The surface this nanobody covers combines an exposed strand, the side of a neighbouring helix and an acidic turn. It belongs to a bacterial Activator of Hsp90 ATPase homologue 1/2-like C-terminal domain-containing protein. All structures here are predicted, and each outcome reflects a computed assessment of the interface, not a measurement.

Target: MRSTINKTIVLPAKADQLFRMYLDADVHAAFTGAPARVSDVAGAPFEAFGGLLKGTMLSVIKPRLIVQSWRSVNFADDAPDSTLILSFSDEDGEGRIDLVHVDVPENDYQGVTGGWDSRYFEPWLSYLQNN

Starting nanobody: QVQLQESGGGLVQAGGSLRLSCTTSGFTSSISRISWFRQAPGEEREFVGAILTSSGTTYYADSVKGRFTISRDNAKNTFYLQMNSLKTEDTAVYYCAARLYLRRRGGGYDYWGQGTQVTVSS

Backbone model:
Amino acid sequence: MRSTINKTIVLPAKADQLFRMYLDADVHAAFTGAPARVSDVAGAPFEAFGGLLKGTMLSVIKPRLIVQSWRSVNFADDAPDSTLILSFSDEDGEGRIDLVHVDVPENDYQGVTGGWDSRYFEPWLSYLQNN
Amino acid sequence: QVQLQESGGGLVQAGGSLRLSCTTSGFTSSISRISWFRQAPGEEREFVGAILTSSGTTYYADSVKGRFTISRDNAKNTFYLQMNSLKTEDTAVYYCAARLYLRRRGGGYDYWGQGTQVTVSS
């Protein structure tokens, strides 16, 4: 059984800045607090949290859309990767991220859902407010 | 959790001025905007204006543009609604409301104050 996660968040930075922060490996690592390997090149590998998350950049349309495959160490070895879609837009002068994360396996669904908030968006907000 | 407390309401003569305060506490860094609403007896709650906490950008309903101004004092965790050139039609209970960052999908406001009465006499 596989499910979809939907989230919408607003952060105190313009959409273009949020887009670039996600795709800049040093900045991504700074706001999450863990090593990252990411780029804006379709086909390039994606890694976060020192390899706990892995995937491939599938489509990067500046400054609006990121599509990537995504798996965590909690996915079964024979499970297919999930697909992560991040859409960036401006809302009243602040950046809005619409997250659609498809094909998340049941055994990791609750952890991934909570992890988007606790490991990405909460630290990201804190980083933006302190830098 | 975020808490909001309005103050500064009262009786004022038409053409006069009044300043409302909205004091915030709790996780105030999580607030993305503060908005003011008002409600007259027997009417629906009406948007008055809003301020974004990150940029200070303000928005106003057409009925109050040019007369009302929203501002912020970061040191006091307080937002203000300055109401000038008041009209009897401005008589209402005024509320402040907070919208947070990290919102779930959907509209609306996450926290509301208790309201403060403004009465404009002719």

Numbering runs sequentially along each chain, not by an antibody scheme. Initially, the binder's CDR3 lays Y101 across the target's V10, L11 and P12, and sets L102 between strand and helix. Binder residues R33, L52 and Y59 surround the target's D92.

## Step 1: Positions 102 and 103

With L102→S and R103→K in CDR3, the design ranks lower than the start. L102 rests against the target's I9, F121, E122 and L125, while R103 has no steady partner. The mutant cannot be placed confidently, so lost hydrophobic packing is only a plausible cause.

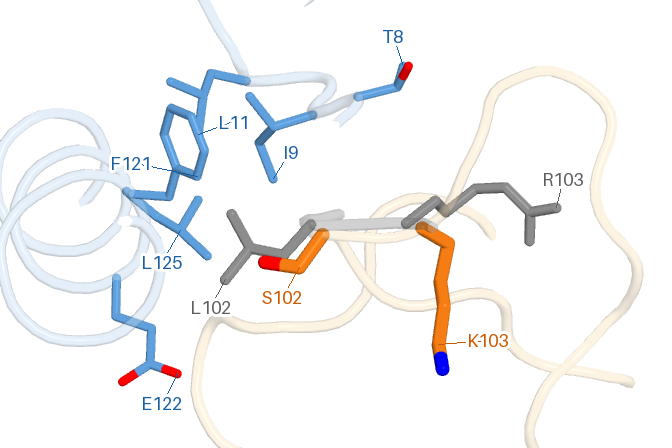
L102→S and R103→K near target I9, F121 and L125, with old side chains gray, new ones orange and target residues blue. These views use one predicted model apiece and draw its polar contacts as dashes; the discussion ignores those that don't recur across predictions.

## Step 2: Positions 33 and 104

R33→M in CDR1 and R104→Q in CDR3 are together predicted to weaken binding. R33 forms a salt bridge with the target's D92, whereas R104 only grazes its T8. No reliable pose emerges, but neutral methionine cannot keep that bridge.

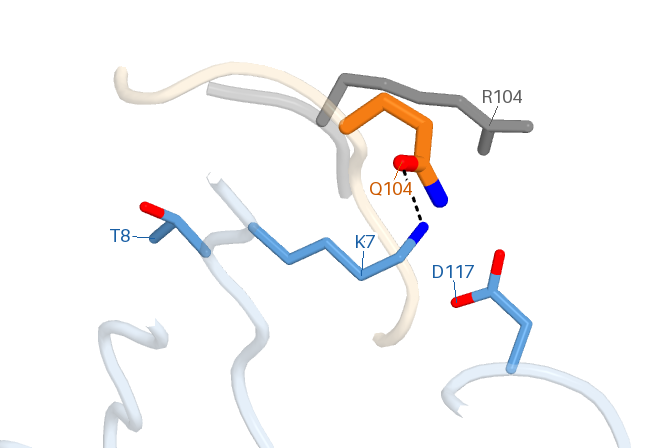
R104→Q near target K7, T8 and D117.

## Step 3: Positions 52, 102 and 105

Combining L52→R, L102→M and R105→Y makes the modelled interaction weaker. Both leucines touch the target, L52 from CDR2, while R105 has no consistent contact. The new arrangement is uncertain, and no single mutation can take the blame.

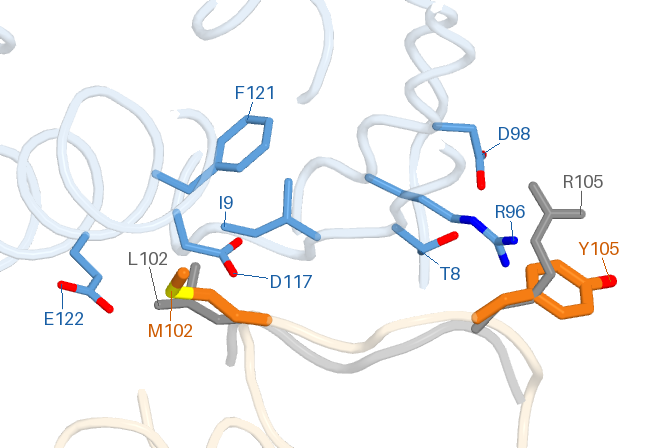
L102→M and R105→Y near target I9, R96, D98 and F121.

## Step 4: Position 102

L102→R alone ranks far lower. The complex has no trustworthy pose, but a long, charged side chain probably suits the oily patch around the target's I9, F121 and L125 poorly.

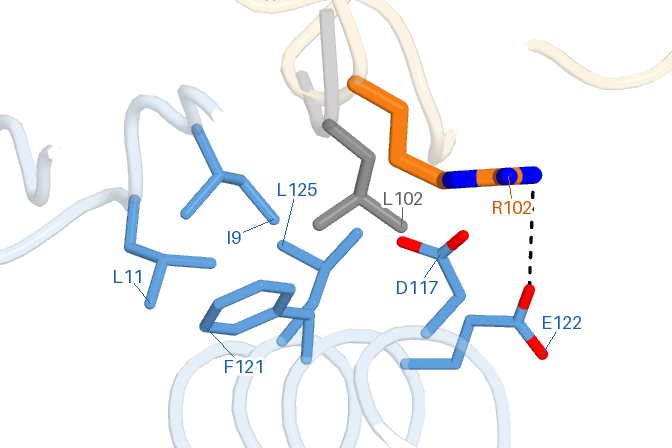
L102→R near target I9, F121, E122 and L125.

## Step 5: Positions 102 and 103

L102→I with R103→T is predicted to strengthen binding, and this design becomes the current lead. I102 still meets the target's I9, F121 and E122. T103 now lies against the target's T8, and their backbones share a hydrogen bond, though binder S29 loses its bond to target Q129. Both new residues are beta-branched, which may favor an extended shape alongside the strand.

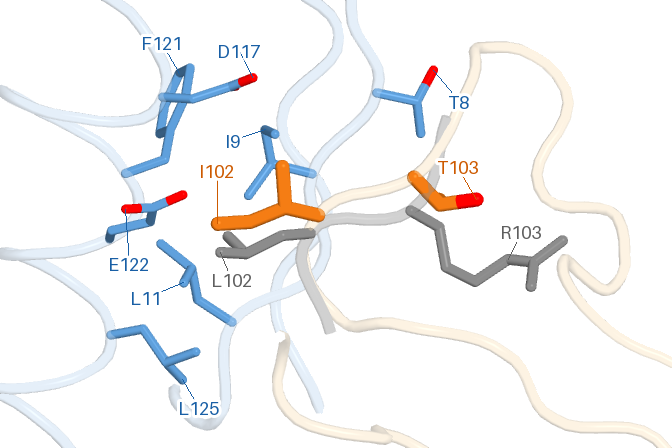
L102→I and R103→T near target T8, I9, F121 and E122.

## Step 6: Positions 52 and 107

Adding L52→Y and G107→S lowers the ranking. L52 only brushes the target's D92 and E94, and G107 has no stable contact. Without a dependable new pose, the contacts do not explain the drop.

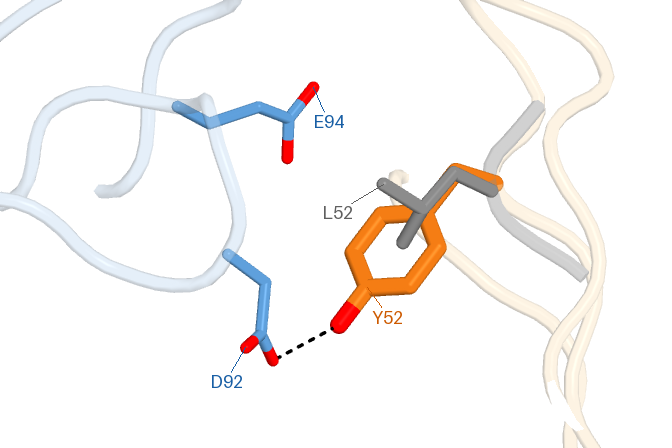
L52→Y near target D92 and E94.

## Step 7: Position 59

With Y59→F in CDR2, the modelled interaction gets stronger, and the mutation joins the current lead. Either ring sits against the target's D92. The hydroxyl appears dispensable, though the contacts do not show why removing it helps.

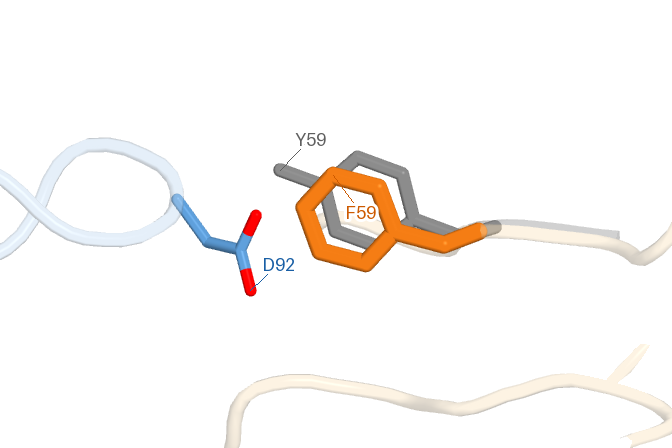
Y59→F beside target D92.

## Step 8: Positions 103, 106 and 107

The CDR3 trio T103→H, G106→S and G107→E ranks far higher, and all three carry forward. In the preceding lead, these positions at most skim the target's T8. Now H103 hydrogen-bonds to D117 and E122 on the target helix, while the target's R96 gains a backbone hydrogen bond from S106 and a salt bridge with E107.

Their neighbours adjust too: I102 reaches target L125, R104 settles against target T8 and I9, and R99 no longer crowds the like-charged target R96. Binder S54 loses a hydrogen bond to target E94. Better polar pairing likely explains the gain, but the credit belongs to the set.

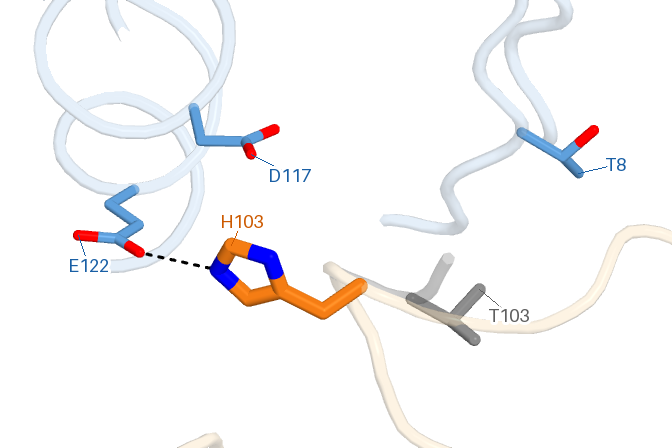
T103→H near target T8, D117 and E122.

## Step 9: Positions 102 and 104

I102→L plus R104→S is predicted to weaken binding sharply. Leucine keeps all of isoleucine's target partners except D117. Serine gives up arginine's salt bridge to target E91 and most of its strand packing, and the bridge from E107 to target R96 also disappears. These losses suggest that position 104 contributes.

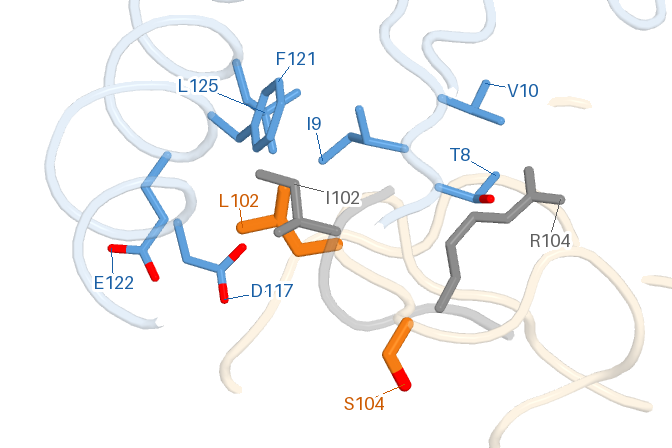
I102→L and R104→S near target T8, I9, D117 and F121.

## Step 10: Positions 101 and 104

The pair Y101→F and R104→Y ranks below the current lead. Phenylalanine preserves the ring's packing and the backbone hydrogen bond with target V10. Y104, however, hardly reaches target T8 and lacks arginine's bridge to E91, making it the likelier cause.

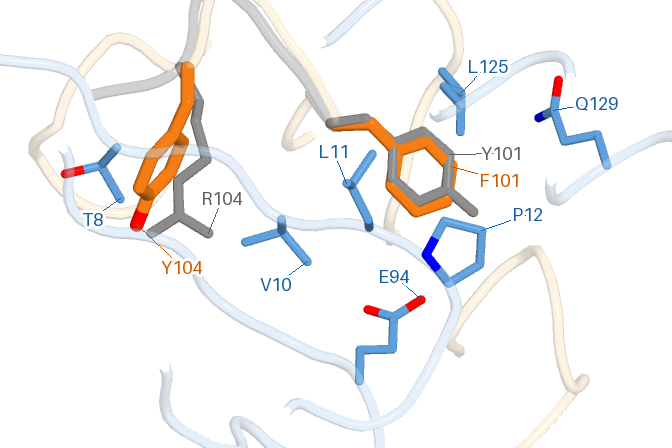
Y101→F and R104→Y near target T8, V10, P12 and L125.

## Step 11: Position 54

S54→I in CDR2 leaves the ranking about the same, so it is not kept. Serine lightly touches the target's P12 and E94, while isoleucine leans on its P12 and Q129. Extra contact here brings no clear predicted benefit.

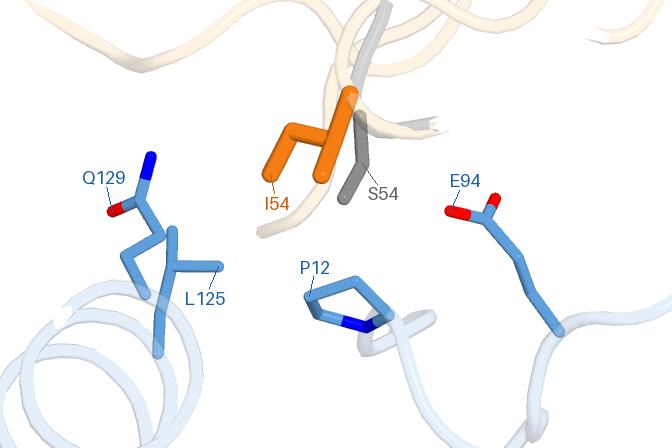
S54→I near target P12, E94 and Q129.

## Step 12: Position 52

After L52→S, the modelled interaction is much weaker. Leucine presses against the target's E94, which serine scarcely reaches. Binder R33 and R104 also lose packing, and S106 loses its bond to target R96. Despite new hydrogen bonds from S54 and Y101 to target E94, leucine's bulk seems important for seating the binder.

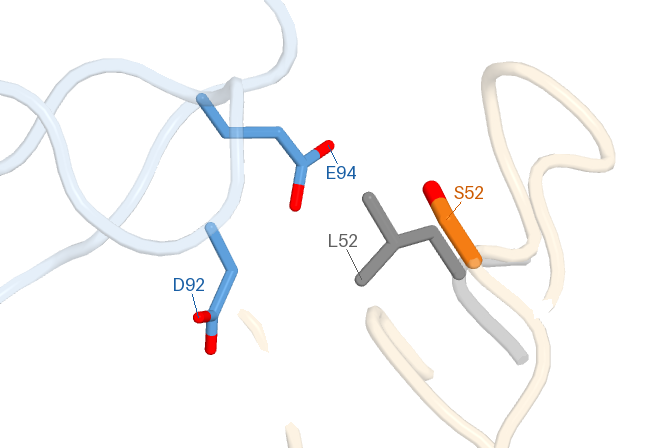
L52→S near target D92 and E94.

## Step 13: Positions 101 and 106

Y101→M together with S106→W ranks far lower. Y101 covers the target's V10, L11, P12 and L125, and S106 bonds to its R96. Removing the ring or crowding the loop with tryptophan could each hurt, but the pose is too uncertain to tell.

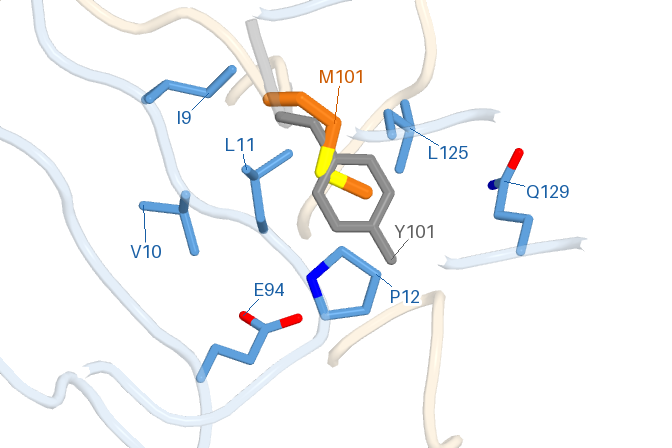
Y101→M near target V10, L11, P12 and L125.

## Step 14: Position 99

R99→H in CDR3 is predicted to weaken binding greatly. In the current lead, arginine forms a salt bridge with the target's E91. Shorter, mostly neutral histidine finds no lasting partner, and E107's bridge to target R96 goes too. Both reach and charge probably matter.

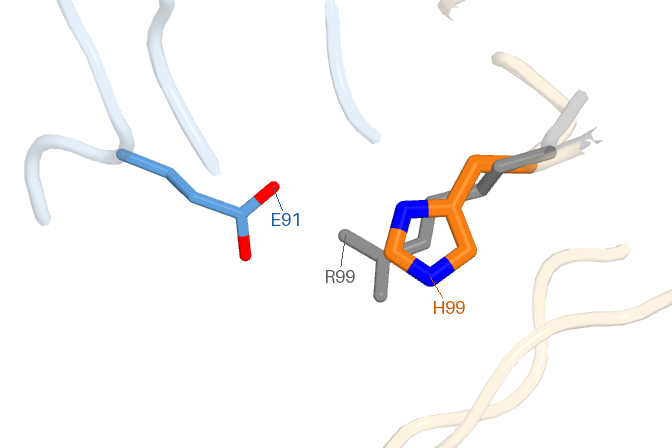
R99→H beside target E91.

## Step 15: Position 104

On its own, R104→S ranks lower. As in step 9, strand packing fades and the bridges from position 104 to target E91 and from E107 to target R96 vanish. The fall is smaller this time, suggesting that isoleucine at 102 is preferable to leucine in this setting.

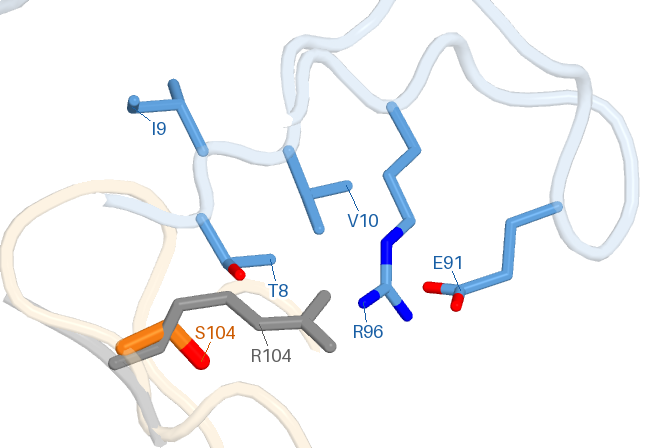
R104→S near target T8, I9, E91 and R96.

## Step 16: Position 104

R104→E makes the modelled interaction far weaker. Glutamate leaves arginine's partners and only skims the target's N6 and K7, while H103 stops resting on target D117. Repulsion from the target's E91 may explain why reversing the charge costs more than removing it.

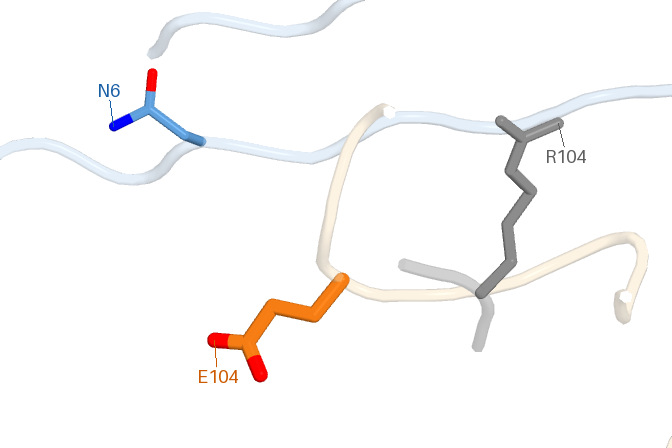
R104→E near target N6, with the old binder laid onto the new pose.

## What this target wants

The best design is the one from step 8, which ranks far above the start and has a confidently predicted interface. Relative to the start, it carries Y59→F, L102→I, R103→H, G106→S and G107→E.

Final nanobody: QVQLQESGGGLVQAGGSLRLSCTTSGFTSSISRISWFRQAPGEEREFVGAILTSSGTTFYADSVKGRFTISRDNAKNTFYLQMNSLKTEDTAVYYCAARLYIHRRSEGYDYWGQGTQVTVSS

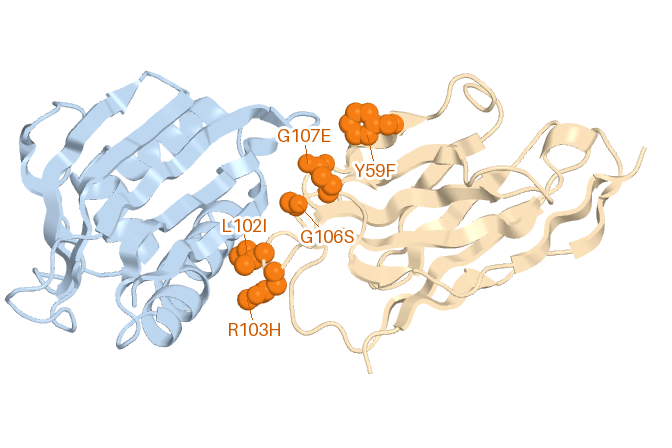
The final complex, with the target pale blue, the binder pale orange and side chains that differ from the start as orange spheres.

The predictions favor a hydrophobic centre in CDR3: an aromatic ring at 101 over the target's V10 to P12, and isoleucine at 102 between its strand and helix. Around that centre they favor matched polar partners. Binder R33 pairs with target D92, and R99 and R104 with target E91. H103, S106 and E107 help as a group, the first meeting the target's acidic helix residues and the others its R96. In CDR2, leucine at 52 and phenylalanine at 59 suit the acidic turn, while 54 accepts serine or isoleucine.

The same predictions argue against arginine at 102, shrinking 52 to serine, and giving up the arginines at 99 or 104, especially for an acidic residue at 104.